The target is the delta subunit of 2-oxoglutarate ferredoxin oxidoreductase from Desulfurococcaceae.

Target sequence: MAHALSLISKENKKYRVNVIIDRCKECGLCINICPVKVLSKSGILNKNGYRPPDPVNIEKCIGCRLCEYSCPDFAIFVEGVGK

Starting minibinder sequence: HLMHKMKVMRIIARNVAHLVRSGELHGEMALLNLLKWRDFYNRMSDEEKNHVATQRFRTMLDRFEALLKDPDSPRLQREVLQAVREVIAAVAAQ

Predicted structure:
Amino acid sequence: MAHALSLISKENKKYRVNVIIDRCKECGLCINICPVKVLSKSGILNKNGYRPPDPVNIEKCIGCRLCEYSCPDFAIFVEGVGK
Amino acid sequence: HLMHKMKVMRIIARNVAHLVRSGELHGEMALLNLLKWRDFYNRMSDEEKNHVATQRFRTMLDRFEALLKDPDSPRLQREVLQAVREVIAAVAAQ
């Protein structure tokens, strides 16, 4: 049956980084552009054989959204954590 | 920082070139990417928007939008690829 897209999702007090696992094609752009090195390759293989990014250093995230803007596949997006 | 934004502009320019060369111009994804890239531009300060690299970037987005309205036009495809080269050159000049 149909089901929701699987996410890797991590947050600090201000920001949440979400990775839509099966959209990622492992181009590495988000990892390389992050000015504070939040992201690294995960150990997960998605359905197409790619390793999506994991926000392993989420506490460093400053919410600049550069990872989101650089991704051609809409596989990563950043949102504010509610107040 | 504008330096990080210049790196993002270069990345986006390469993505635009890829979409043109692969012919991935007919789907909702191409339009959604354009809207995301315009959001990136629109959130820049007026000072950042006045930088020559940013001006080239805005021109590239305008030409890409025109191409999405007429994706099979070889002229518009060439114009977008030229705009891509101009963004990359402007970023590299920094």

All structures and outcomes here are computed predictions, with no experimental check.

The first variant makes the binder substitutions Ile12Val, Asn33Gln and Phe40Leu, and predicted affinity rises. On helix 2, the longer Gln33 keeps the hydrogen bond to the backbone of target Pro72 and also reaches target Phe74. Leu40 still rests against target Tyr69, which Val12 on helix 1 only grazes, as isoleucine did. The added reach at position 33 is a plausible cause, though it is not isolated. This variant becomes the current lead.

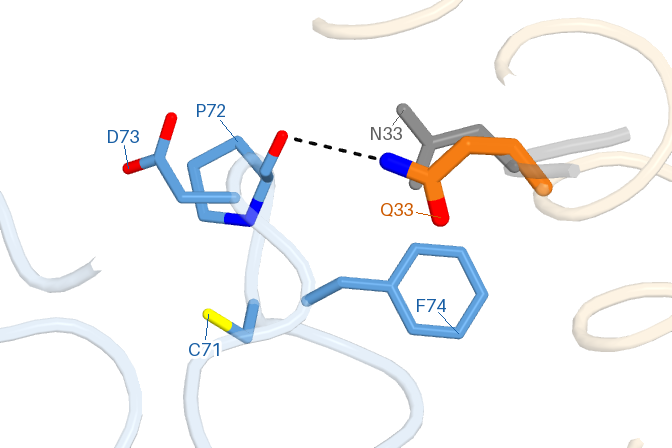
Asn33Gln beside target Pro72 and Phe74, with the old side chain gray, the new one orange and target residues blue. Only one of the repeated predictions is pictured each time, with dashes for its possible hydrogen bonds; the text follows the consensus of the predictions, so the two can differ.

Lys36Tyr, Asp39Ser and Arg43Asn, all on helix 2, are predicted to weaken binding greatly, and no reliable complex emerges. In the current lead, Lys36 hydrogen-bonds to the backbone of target Glu68 and Cys71, while Asp39 forms a salt bridge with target Arg65. Losing these charged groups probably outweighs any relief of repulsion between binder Arg43 and target Arg65.

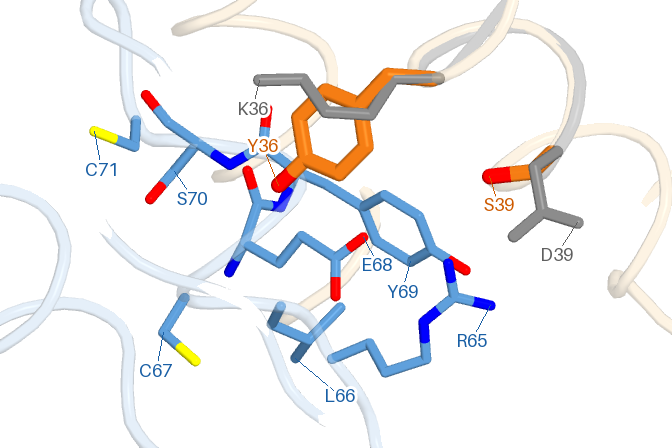
Lys36Tyr and Asp39Ser laid onto the earlier pose, near target Arg65, Glu68 and Cys71.

With Lys7Gln, Gln33Leu and Leu40Trp, predicted affinity falls steeply and the binder's placement becomes uncertain. Leucine cannot donate Gln33's hydrogen bond to target Pro72, and tryptophan may be too bulky beside target Tyr69. Lys7's contact with target Ile33 is also at stake.

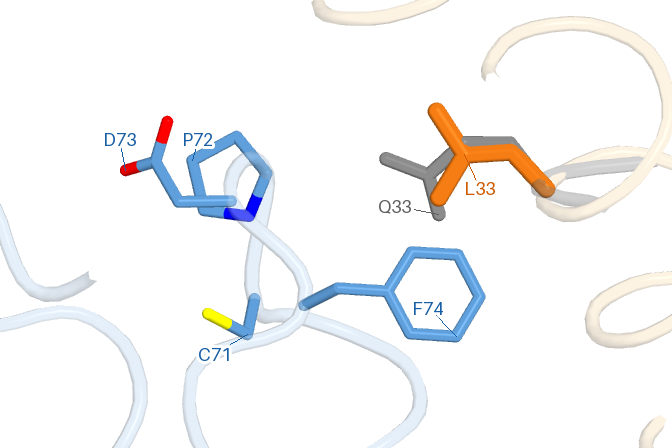
Gln33Leu laid onto the earlier pose, near target Pro72 and Phe74.

The combination of Val12Ile, Gln33Asn and Leu67Ala is predicted to impair binding severely. The shorter Asn33 still bonds to target Pro72 but loses target Phe74, while Ile12 remains peripheral. Binder position 67, on helix 4, has no stable contact with the target, so any effect there is presumably indirect, perhaps through the fold.

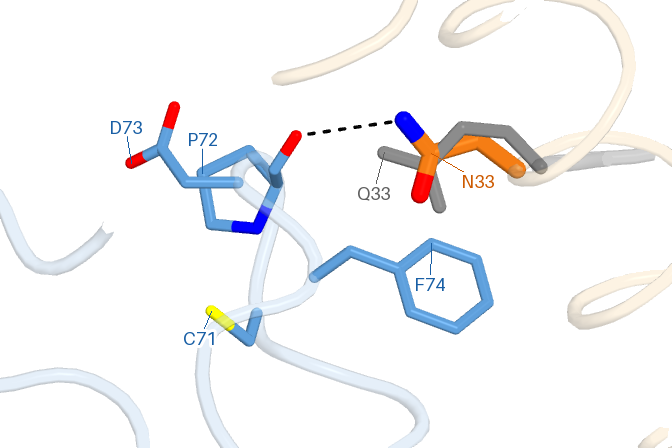
Gln33Asn beside target Pro72 and Phe74.

His4Glu, Lys7Arg and Gln33Leu bring a large fall in predicted affinity, with no dependable docking. His4 and Lys7, on helix 1, lie against target Pro35 and Ile33 in the current lead, and a carboxylate may suit that proline poorly. Leucine at binder position 33 again removes a hydrogen bond donor.

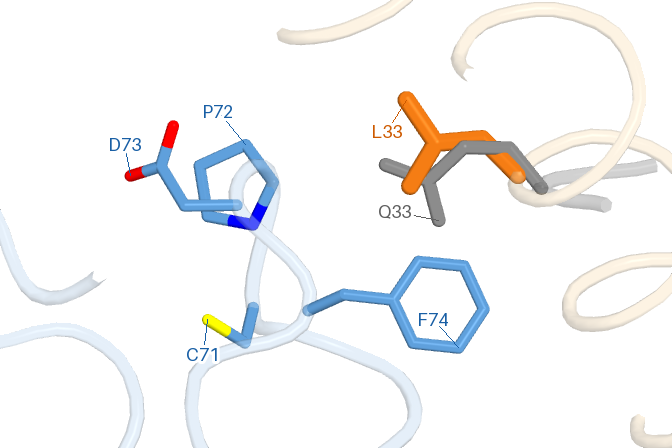
Gln33Leu near target Cys71, Pro72, Asp73 and Phe74.

Substituting Lys5Ile, Lys7Ile and Asp39Ala is predicted to weaken binding sharply, leaving the complex unresolved. Lys5 only brushes target Leu66, and Lys7 touches target Ile33. The clearest chemical loss is at position 39, where alanine can neither pair with target Arg65 nor hydrogen-bond to target Tyr69.

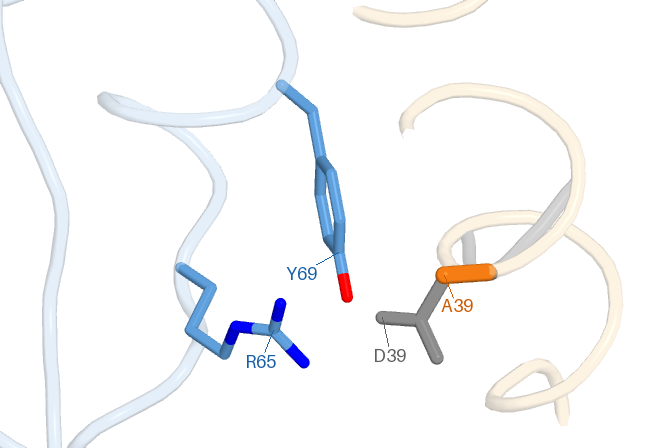
Asp39Ala laid onto the earlier pose, near target Arg65 and Tyr69.

Next come Val8Phe, Asn15Leu and Lys36Tyr, and predicted affinity falls far below that of the current lead. No trustworthy arrangement is found. Val8 sits among target Ile33, Leu66 and Tyr69, where a rigid ring may not fit, and Asn15 adjoins target Pro72. Tyrosine also lacks the flexible, amine-tipped chain with which Lys36 reaches the target backbone.

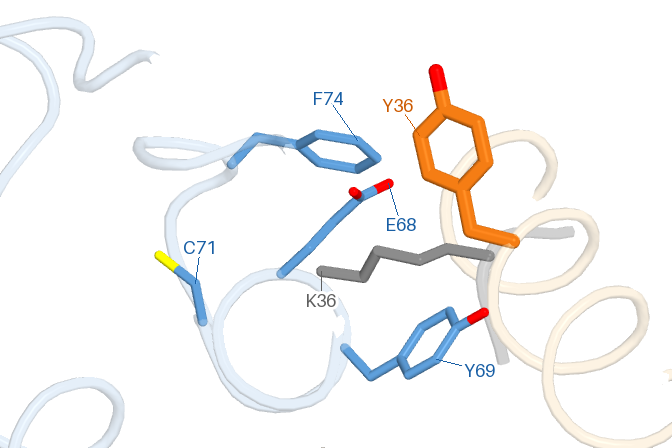
Lys36Tyr laid onto the earlier pose, near target Glu68, Tyr69, Cys71 and Phe74.

Val8Ile, Leu32Ile and Leu40Gln are predicted to impair binding heavily, and the binder finds no clear position. Glutamine puts a polar amide where Leu40 covered target Tyr69. The isoleucines remain hydrophobic, but their shapes may fit less well near target Leu66 and Phe74, respectively.

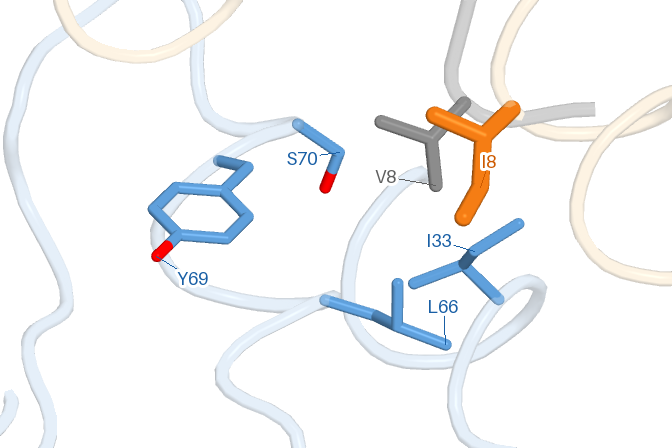
Val8Ile among target Ile33, Leu66, Tyr69 and Ser70.

For Lys5Gln, Leu32Ile and Lys36Arg, predicted affinity drops markedly and the docking is unreliable. Arginine keeps the charge at position 36, but its broad, flat tip may not fit where lysine meets the backbone of target Glu68 and Cys71. Altered packing between binder position 32 and target Phe74 could also be responsible.

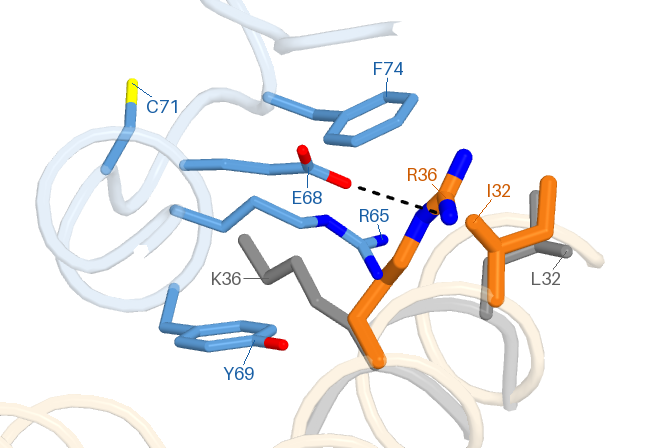
Lys36Arg and Leu32Ile near target Glu68, Cys71 and Phe74.

A variant carrying Lys7Glu, Val8Ala and Asp39Glu is predicted to weaken binding substantially. The small Ala8 only skims target Ile33 and Leu66 and loses target Tyr69. Glu39 preserves the salt bridge to target Arg65 but not the hydrogen bond to target Tyr69. Glu7 still touches target Ile33, now joined by binder Ile11, which apparently does not compensate.

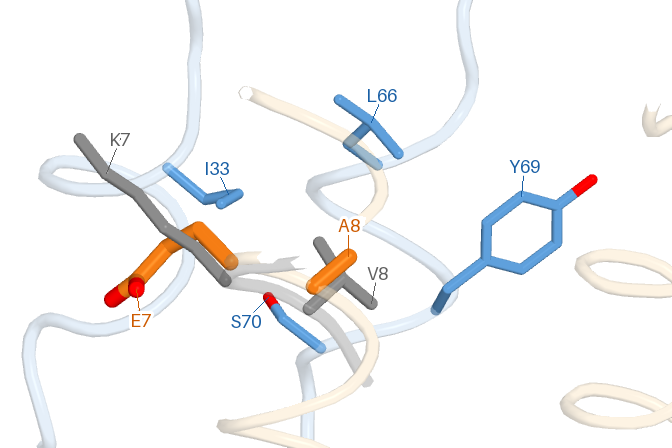
Val8Ala and Lys7Glu near target Ile33, Leu66 and Tyr69.

Val8Glu, Ile11Tyr and Val12Ser, all on helix 1, lower predicted affinity drastically and give no credible complex. Glutamate would bring a charge into the largely hydrophobic surroundings of Val8, which is usually costly. Tyrosine may crowd the space where Ile11 meets target Leu29 and Ser70.

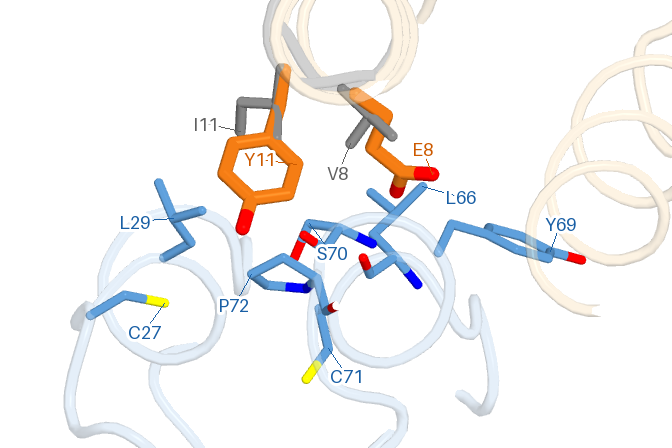
Ile11Tyr and Val8Glu laid onto the earlier pose, near target Leu29, Leu66 and Ser70.

With Val8Leu, Asn15Gln and Leu40Phe, predicted affinity rises sharply. Leu8 gives up target Ile33 and Leu66 to lie against target Tyr69 and Ser70. Gln15 keeps the contact with target Pro72 and hydrogen-bonds to the backbone of target Ser70, which Asn15 no longer did after the first variant. Phe40 restores the original ring beside target Tyr69.

Elsewhere, binder Lys7 gains a hydrogen bond to the backbone of target Asn32, and binder Ile11 loses contact with target Ser70. Helix 1 seems better seated, although no single substitution can take the credit. All three are carried forward in the new current lead.

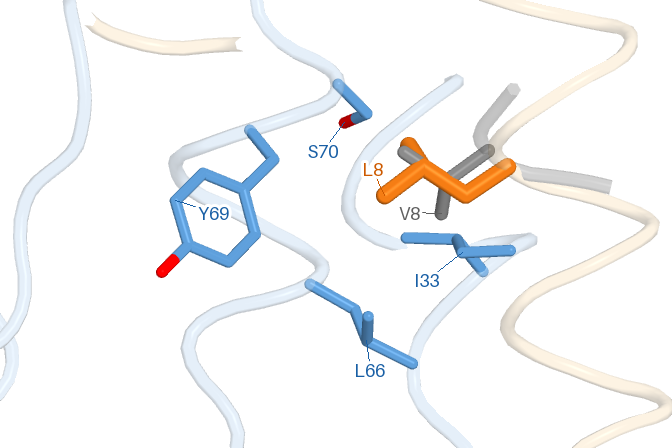
Val8Leu among target Ile33, Leu66, Tyr69 and Ser70.

His4Pro, Leu8Ala and Gln33Asn are predicted to impair binding considerably. Pro4 still meets target Pro35, but Ala8 touches target Ile33 in place of Tyr69 and Ser70. Asn33 keeps target Phe74 and loses the hydrogen bond to target Pro72, while binder Lys36 loses its bond to target Glu68. Shortening these side chains may loosen both helices.

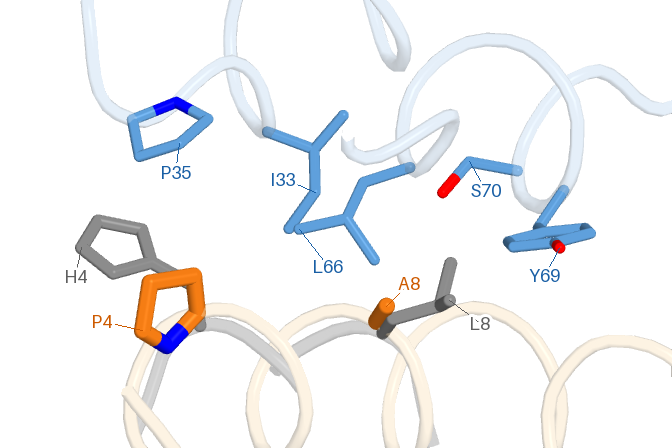
Leu8Ala and His4Pro near target Ile33, Pro35, Tyr69 and Ser70.

Predicted affinity plunges with Gln15Leu, Gln33Val and Trp37Leu, and the binding arrangement is left in doubt. Neither replacement for glutamine can hydrogen-bond through its side chain to the backbone of target Ser70 or Pro72. Trp37 makes only a glancing contact with target Tyr69, though it may support the binder's fold.

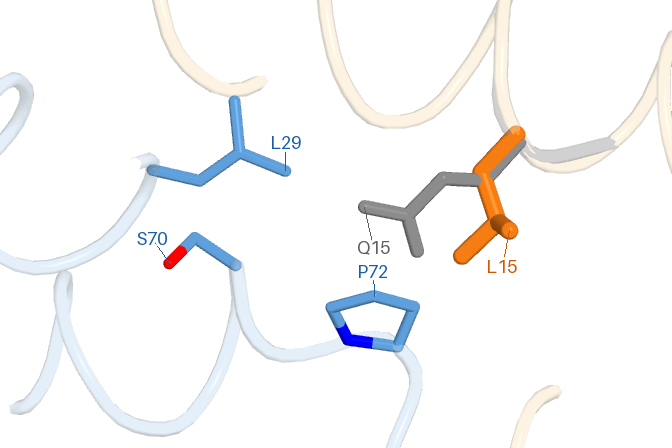
Gln15Leu laid onto the earlier pose, near target Leu29, Ser70 and Pro72.

Together, Lys7Gln, Leu8Ala and Gln33Asn are predicted to weaken binding greatly. Gln7 loses the bond to target Asn32 and scarcely reaches target Ile33. Binder positions 8, 33 and 36 lose the same contacts as in the His4Pro variant, which points to the shared Leu8Ala and Gln33Asn without separating them.

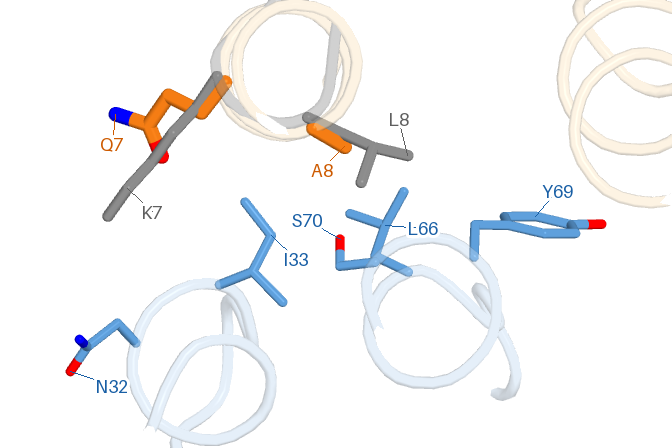
Leu8Ala and Lys7Gln near target Asn32, Ile33, Tyr69 and Ser70.

Gln15Lys, Met29Phe and Phe40Tyr cause a steep fall in predicted affinity, with no well-defined complex. Lysine can donate hydrogen bonds, but its length and charge may not suit Gln15's place by target Ser70. The other substitutions add bulk where Met29 meets target Phe74 and a hydroxyl where Phe40 meets target Tyr69.

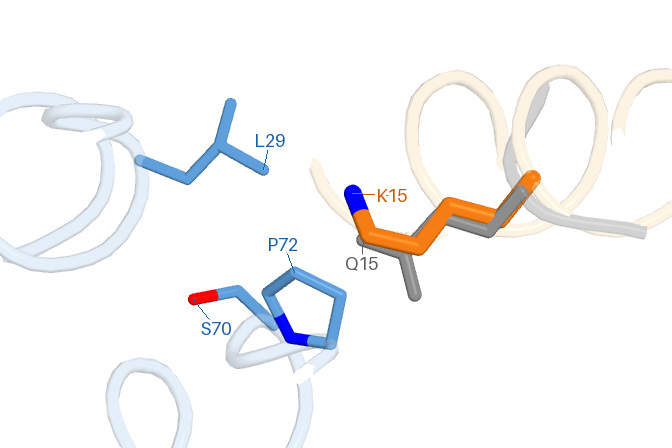
Gln15Lys near target Leu29, Ser70 and Pro72.

Introducing Lys7Glu, Phe40Met and Arg56Lys is predicted to impair binding badly. Glu7 stays against target Ile33, but a carboxylate cannot replace lysine as a donor to the backbone of target Asn32. Met40 still touches target Tyr69, and binder Leu8 picks up target Leu66. Binder position 56, on helix 4, makes no lasting contact with the target.

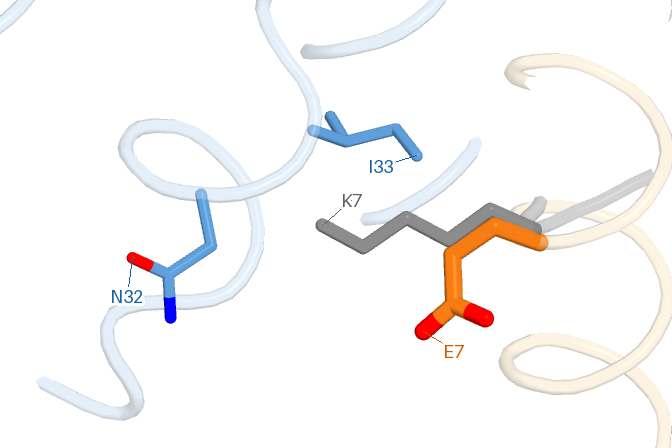
Lys7Glu beside target Asn32 and Ile33.

Under Asp39Asn, Phe40His and Arg43Asn, predicted affinity falls a long way and the binder cannot be placed reliably. Asparagine resembles Asp39 in shape but lacks the charge to pair with target Arg65, and histidine offers target Tyr69 a smaller, more polar ring. Removing the positive charge at binder position 43 again brings no rescue.

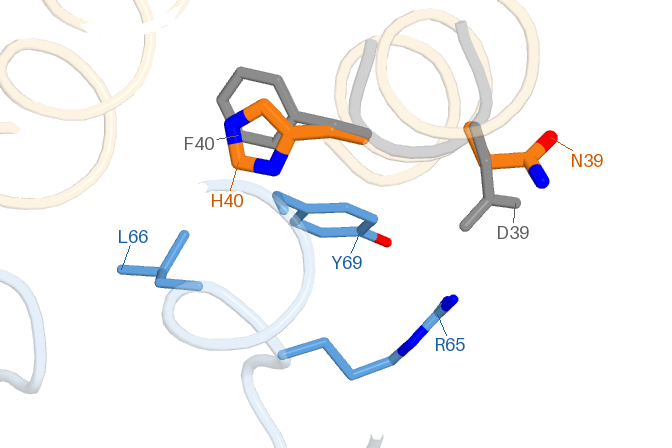
Asp39Asn and Phe40His laid onto the earlier pose, near target Arg65 and Tyr69.

Met29Leu, Phe40Met and Arg43Gln are predicted to weaken binding severely. Leu29 keeps target Phe74, Met40 keeps target Tyr69, and binder Leu8 again gains target Leu66. Gln43 grazes target Tyr69 and no longer sets a like charge near target Arg65. These contacts do not explain the loss, although the recurrence of Phe40Met hints that methionine is a poor substitute here.

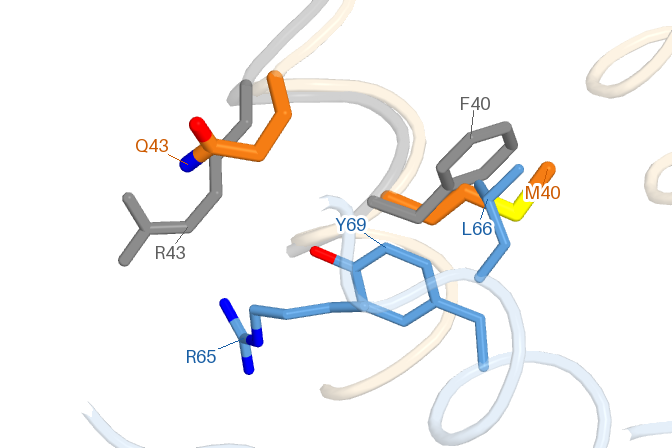
Phe40Met and Arg43Gln near target Arg65, Leu66 and Tyr69.

The best design overall is the current lead, which differs from the start by Val8Leu, Ile12Val, Asn15Gln and Asn33Gln. Its predicted affinity is much higher, and its interface is modelled with confidence.

Final sequence: HLMHKMKLMRIVARQVAHLVRSGELHGEMALLQLLKWRDFYNRMSDEEKNHVATQRFRTMLDRFEALLKDPDSPRLQREVLQAVREVIAAVAAQ

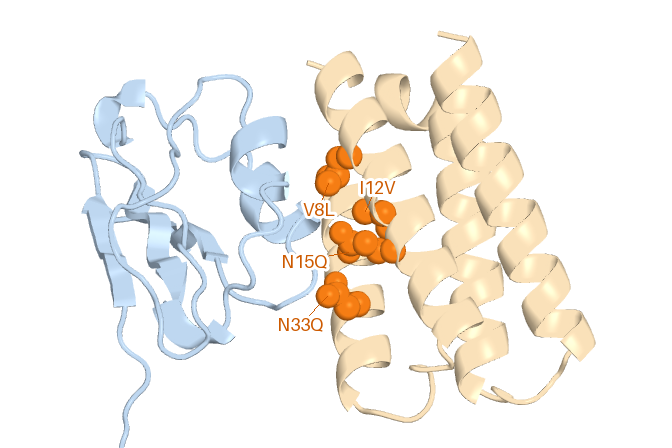
The final complex, with the target pale blue, the binder pale orange and side chains that differ from the start as orange spheres.

The predictions favor a binder that covers this target's hydrophobic side chains while donating hydrogen bonds to its exposed backbone. The favored donors are Lys7 for target Asn32, Gln15 for target Ser70, Gln33 for target Pro72, and Lys36 for target Glu68 and Cys71. Binder Asp39 supplies a short acidic side chain that engages both target Arg65 and Tyr69.

For packing, they favor Leu8 and Phe40 against target Tyr69, Ile11 against target Leu29 and Ile33, Met29 and Leu32 against target Phe74, and His4 against target Pro35.

They disfavor replacing the backbone donors with hydrophobic residues, neutralizing binder position 39, shrinking or charging position 8, and making position 40 polar. Even conservative swaps such as Lys36Arg appear in variants with much lower predicted affinity. Because every variant changes several residues, these preferences are inferences from combinations.